# Designing a minibinder against UPF0336 protein ART_2179

An exposed beta strand poses a chemical problem: its backbone groups already form hydrogen bonds with water, so a binder must replace those bonds while also fitting the surrounding side chains. This site on the bacterial UPF0336 protein ART_2179 combines such strands with helices and loops, and mixes nonpolar surface with charge.

Target sequence: MTINPELQGRSYALSDPYSVGRESVRDFAKAVKATNAAHFDVAAAQNMGHADLVAPPTYAIIVAQRADALLINDPESGIDFSRVVHAEQRFTHHRPIVAGDELLAELHVDTVRGMGGGAMITTRAEISTVDGVAVATTVSAILVRGEGQ

Starting binder, 92 residues: ERLFTVKVERDDDGDLTITFRINVPPDVDLQDIKDAAEEYQEDGEELSLTVNEDGKLTIDVEETDDGLRVTFVLVDKDGNDYSLPMWVYRPN

Here is the predicted structure of the unmutated complex.
Amino acid sequence: MTINPELQGRSYALSDPYSVGRESVRDFAKAVKATNAAHFDVAAAQNMGHADLVAPPTYAIIVAQRADALLINDPESGIDFSRVVHAEQRFTHHRPIVAGDELLAELHVDTVRGMGGGAMITTRAEISTVDGVAVATTVSAILVRGEGQ
Amino acid sequence: ERLFTVKVERDDDGDLTITFRINVPPDVDLQDIKDAAEEYQEDGEELSLTVNEDGKLTIDVEETDDGLRVTFVLVDKDGNDYSLPMWVYRPN
């Protein structure tokens, strides 16, 4: 199985915005063991100055992974997801994500680097509101191992 | 080099950057990852200035059908949670 080196430089964009729902925020917060009331209680979030529930900062991974799926499902990619190590994940936030946000993402394959029988792939998702306001940038580095690795 | 690394920093514009890394050498098996997580202690020098002093990092490892789910659980002194699950699929 061979990772396609021509993936480097490709871009993928979500066709529809991701709507940030209150229950999605609460469920993610529970799953990551967050306890701050602003993730669960609208009044608490509003007391902190947010319009609605504030998502934990790592919530952006949900939007980024929807964009990542476009790459993984690209038949030209050659990515075997069963051989992946999630080696690095970086989030840069320009503002918090809150319930009610409508988010778009544009994924960029910044590097594809061969390593033994596999490859290290770095992707960058630029996440923004439908109105064009920058919200977050994510960077994922995945190591796709070759067979026998 | 540490098997797990977390860095949290805030830039001059107030943007928050969070980086999680798993440094899996070729010969580390899943049990070694679990053992390392149980012994992991984040010292203050690994946390950058934008997470309040003495942020607390715990690494929770769950075995799945296909490998491990490694959850970084990071709480700063103000109670903010910066937790993230990452995945390590079984090495051959």

All structures here were computed, and every outcome rests on a model's assessment of the interface, not on a measurement.

In the starting design, binder strand 2 paired with the target backbone from Ala87 to His93, while strand 6 paired with target Val84 and His86. Each trial changed the binder, starting from the best design so far, and was judged against that design.

## The paired strands and the binder's tail

Trial 1 made the change M86T in strand 6, where methionine had rested against target His86, Ala87 and Glu88. Predicted binding deteriorated, and the change was dropped. Threonine made no lasting contact, and neighboring binder Trp87 lost its backbone hydrogen bond to target His86. The shorter side chain probably could not span the same surface.

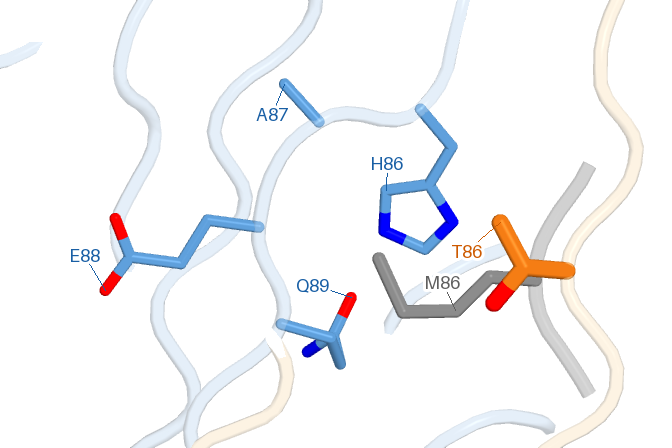
M86T beside target His86, Ala87, Glu88 and Gln89, with the old side chain gray, the new one orange and target residues blue. Only one of the repeated predictions is pictured each time, with dashes for its possible hydrogen bonds; the text counts only contacts that most of the models share.

Trial 2 reversed a charge in the binder's tail with R90E, at an arginine that had grazed target Arg145. The change left the modelled association about the same and was not kept. Glutamate only brushed target Ser82 and Arg145, perhaps too loosely for its charge to matter.

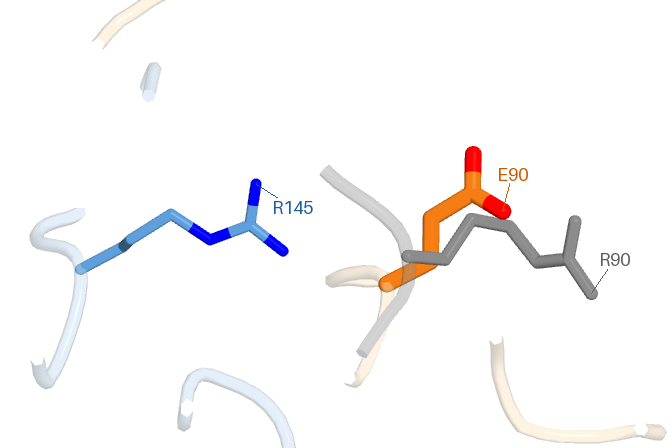
R90E near target Arg145.

Trial 3 combined L16N in strand 2 with W87I in strand 6, whose backbones had paired with target His93 and His86, respectively. Computed binding deteriorated, and both were discarded. Those backbone bonds survived, so the cost may have come from losing nonpolar bulk that supported either strand.

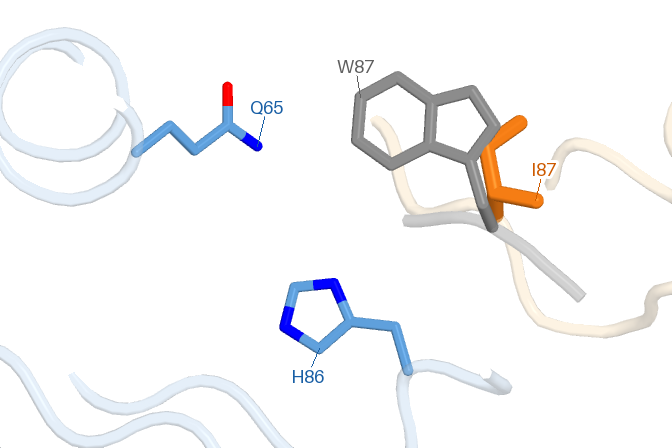
W87I with target Gln65 and His86.

Trial 4 introduced P85I in strand 6, where proline had touched Val32 in a target helix. The model indicated improved binding, and this became the best design so far. Isoleucine reached both target Ala31 and Val32, and binder Thr71 also met that valine. A branched hydrocarbon probably covered this nonpolar patch better, and isoleucine generally suits a strand better than proline.

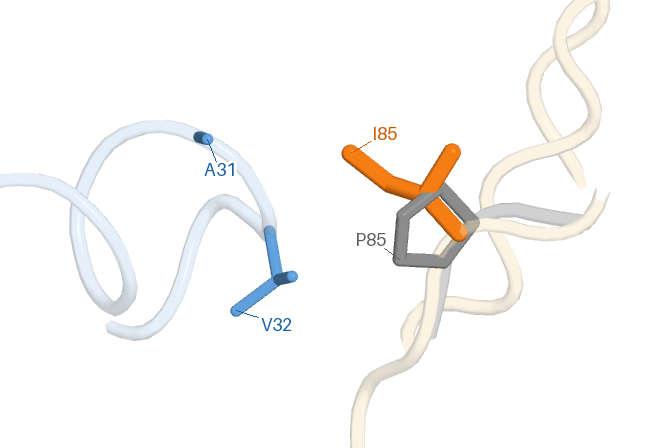
P85I beside target Ala31 and Val32.

Trial 5 placed I18R in strand 2, where isoleucine had paired through its backbone with target Phe91. The mutant was expected to bind less avidly and was set aside. Arginine kept the pairing, but its charge was probably ill suited to the nonpolar surroundings of target Pro57 and Phe91.

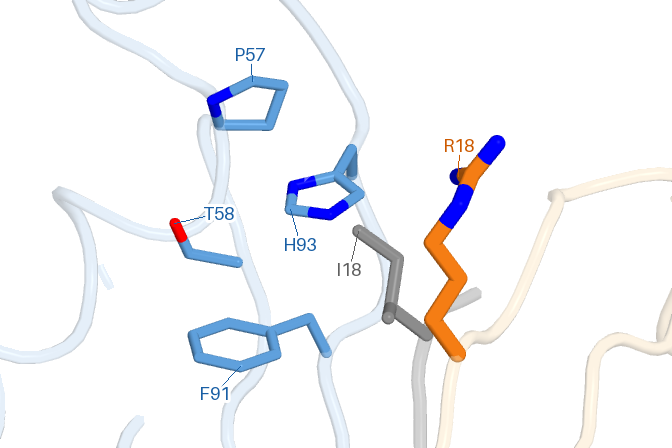
I18R among target Pro57, Thr58, Phe91 and His93.

## The loop before strand 6 and the adjoining sheet

Trial 6 joined N80D, at a loop residue that had skimmed target Asn36, with I85P, at the contact with target Ala31 and Val32. Predicted binding fell, so neither was retained. Aspartate stayed marginal, while proline only grazed target Val32. Given trial 4, the returning proline was the likelier cause.

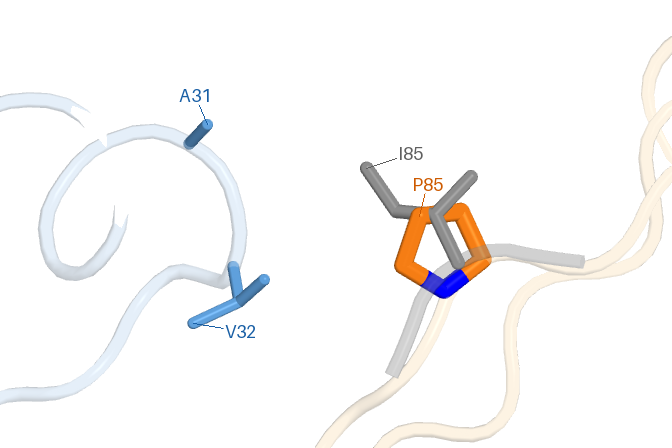
I85P beside target Ala31 and Val32.

Trial 7 paired G79Q in the loop with W87S in strand 6, where the old residues had made backbone hydrogen bonds to target Asn36 and His86. The pair weakened the computed association and was dropped. Both bonds persisted, but binder Asp81 lost its hydrogen bond to target His39. As in trial 3, removing tryptophan may have cost structural support, though it was never replaced alone.

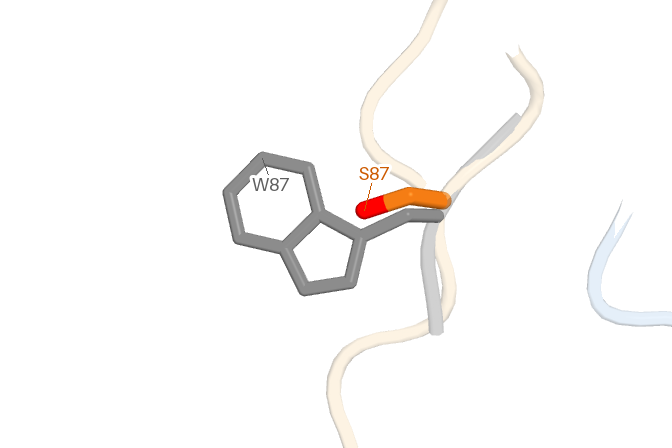
W87S, with no target residue close enough to be drawn.

Trial 8 made I22Y and S83V. Binder Ile22 had paired with target Ala87, while Ser83 in the binder loop had touched target Val32 and bonded through its backbone to target Thr58. Modelled binding deteriorated, and neither change was kept. Those contacts remained and tyrosine reached target Val85, but salt bridges to target Glu88 and Lys33 disappeared, which may have outweighed the added packing.

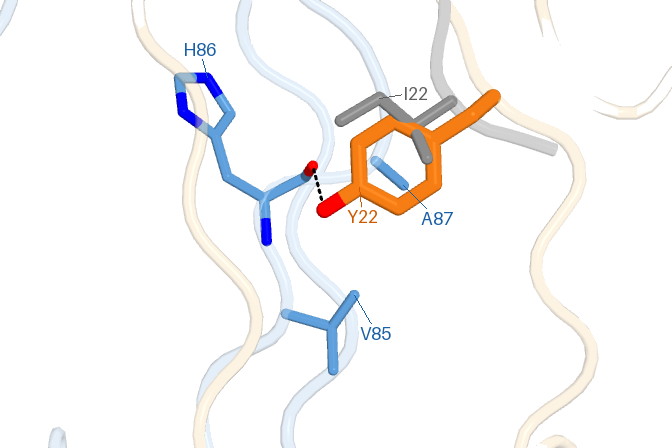
I22Y beside target Val85, His86 and Ala87.

## Around target Glu88 and Lys33

Trial 9 combined R21S and M86Y. The strand 2 arginine had formed a salt bridge with target Glu88 near the like-charged target Arg90, and methionine had lain against target His86, Glu88 and Gln89. The model indicated greatly impaired binding, and both were discarded. Tyrosine kept those packing contacts and added a hydrogen bond to the target Gln89 backbone, but serine only brushed the target, and the pairing with target Val84 vanished. The lost salt bridge, a strand displaced by the ring, or both could have been responsible.

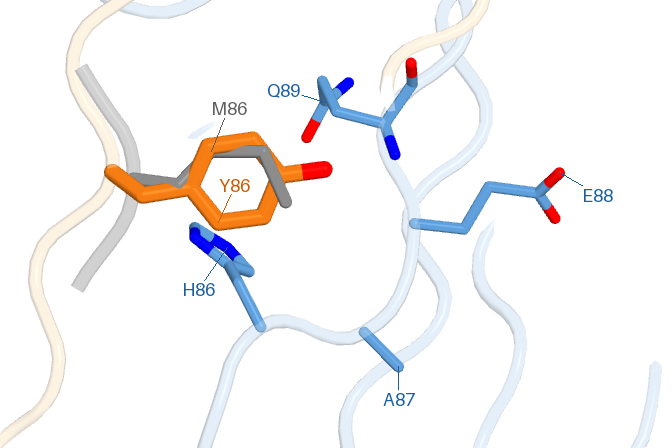
M86Y with target His86, Ala87, Glu88 and Gln89.

Trial 10 made V73F in strand 5, where valine had touched target Lys33, and N92E at the terminus, which had no lasting contact. The mutant was expected to bind about as well as the best design so far and was not adopted. Phenylalanine met the same lysine, and glutamate merely skimmed target Arg83 and Gln149, suggesting that neither added much useful surface.

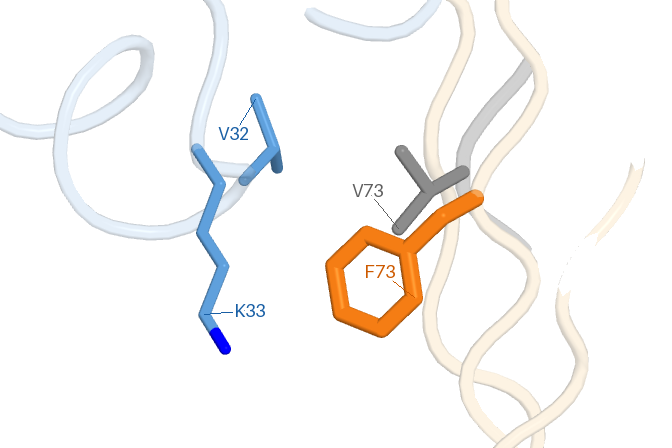
V73F near target Val32 and Lys33.

Trial 11 tried M86N alone, again replacing the methionine against target His86, Glu88 and Gln89. Predicted binding deteriorated sharply, so methionine stayed. Asparagine retained only a glancing contact with target His86. Together with threonine's result, this suggested that short polar side chains could not replace a long, flexible one here. Tyrosine had the reach, but its effect was entangled with R21S.

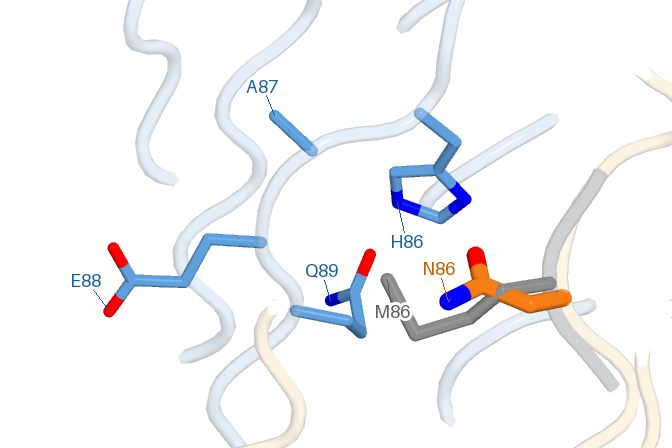
M86N with target His86, Ala87, Glu88 and Gln89.

## The patch around target Ile61 and the interface margins

Trial 12 combined D15N, at a strand 2 residue that had touched and hydrogen-bonded to target His94, with L84F in strand 6, where leucine had nestled among target Thr58, Ile61, Gln89 and Phe91. The pair strengthened the modelled association, and both were carried forward. Asparagine kept the hydrogen bond, while phenylalanine kept leucine's partners and added target His86. The ring plausibly filled this partly nonpolar patch more fully, though either change could have supplied the gain.

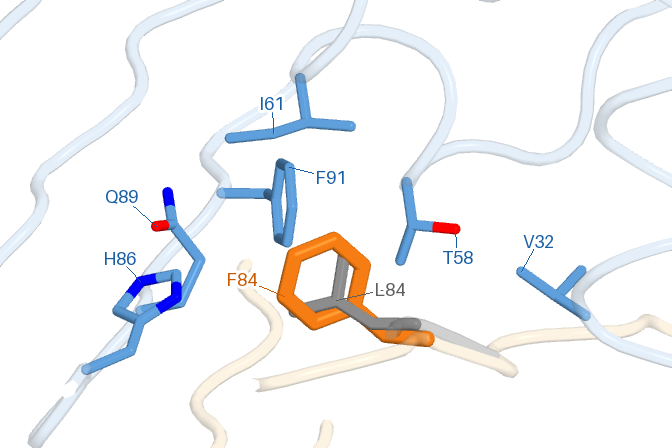
L84F among target Val32, Thr58, Ile61, His86, Gln89 and Phe91.

Trial 13 applied F84L and I85P, replacing the ring in that patch and the isoleucine against target Val32. Computed binding deteriorated greatly, and both reversions were rejected. Leucine fell short of target His86, and proline held no lasting contact. The loss probably reflected poorer packing along this part of strand 6.

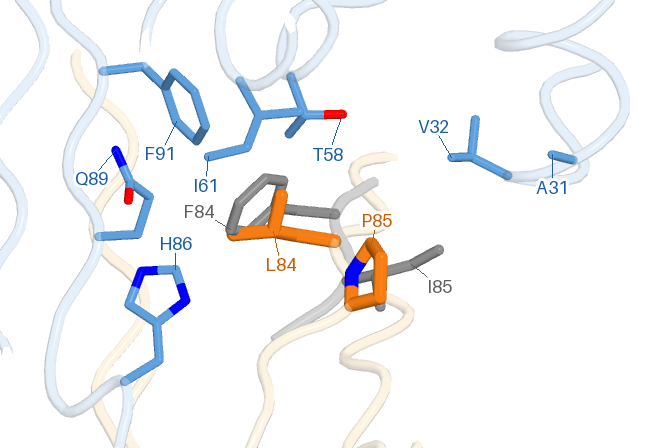
F84L and I85P with target Ala31, Val32, Thr58, Ile61, His86, Gln89 and Phe91.

Trial 14 made N15S, at the hydrogen bond to target His94, and Y89F in strand 6, where tyrosine had paired with target Val84 and leaned on target Arg145. The model indicated impaired binding, and neither was kept. The hydrogen bond and pairing survived, but phenylalanine touched target Ser82 instead of Arg145. These modest shifts did not clearly explain the result.

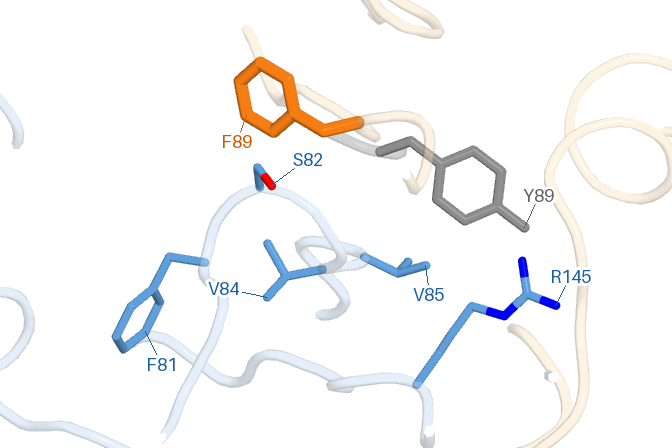
Y89F among target Phe81, Ser82, Val84, Val85 and Arg145.

Trial 15 changed two loops with P25T and S83N. Proline had no lasting target contact, while serine had touched target Val32 and bonded through its backbone to target Thr58. The mutant was expected to bind more avidly, and both changes were kept. Asparagine preserved serine's contacts and added hydrogen bonds to the backbone of target Val32 and Lys33, while threonine grazed target Leu143. The amide offered a plausible explanation, since valine in trial 8 could make no such bonds, but removing proline may also have helped.

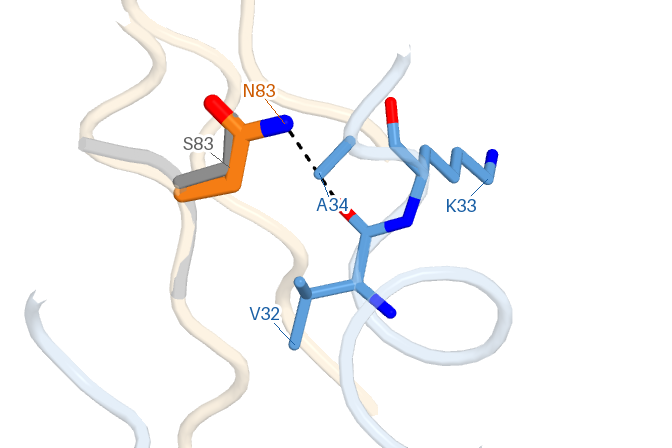
S83N beside target Val32, Lys33 and Ala34.

## The whole interface

The best design overall came from trial 15. It carried D15N, P25T, S83N, L84F and P85I, and its predicted binding was far better than that of the starting design.

Final sequence: ERLFTVKVERDDDGNLTITFRINVTPDVDLQDIKDAAEEYQEDGEELSLTVNEDGKLTIDVEETDDGLRVTFVLVDKDGNDYNFIMWVYRPN

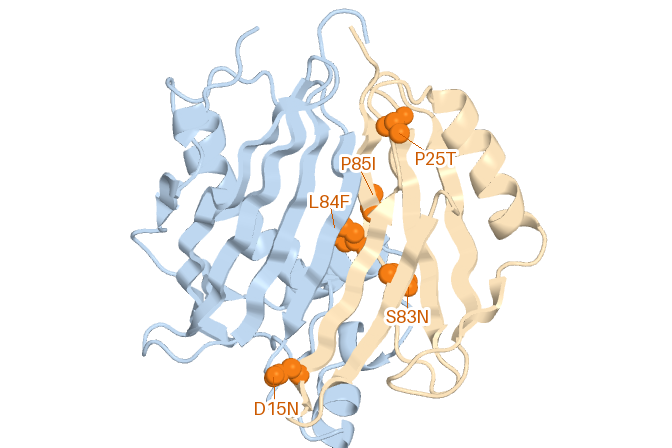
The final complex, with the target pale blue, the binder pale orange and side chains that differ from the start as orange spheres.

The predictions favored a binder whose backbone paired with the target at binder positions 16, 18, 20 and 22 on one strand and 87 and 89 on another. Nonpolar side chains built on that framework. The clearest evidence supported branched Ile85 against target Val32 and long, flexible Met86 across target His86 to Glu88.

With less certainty, because the changes came in pairs, the predictions favored an aromatic ring at binder position 84, amides at 15 and 83, and threonine at 25. They also favored keeping binder Trp87 and Tyr89, and Arg21 opposite target Glu88. The choices to avoid in the binder were proline at 85, short polar residues at 86 and arginine at 18, while adding negative charge to the tail brought no evident predicted benefit.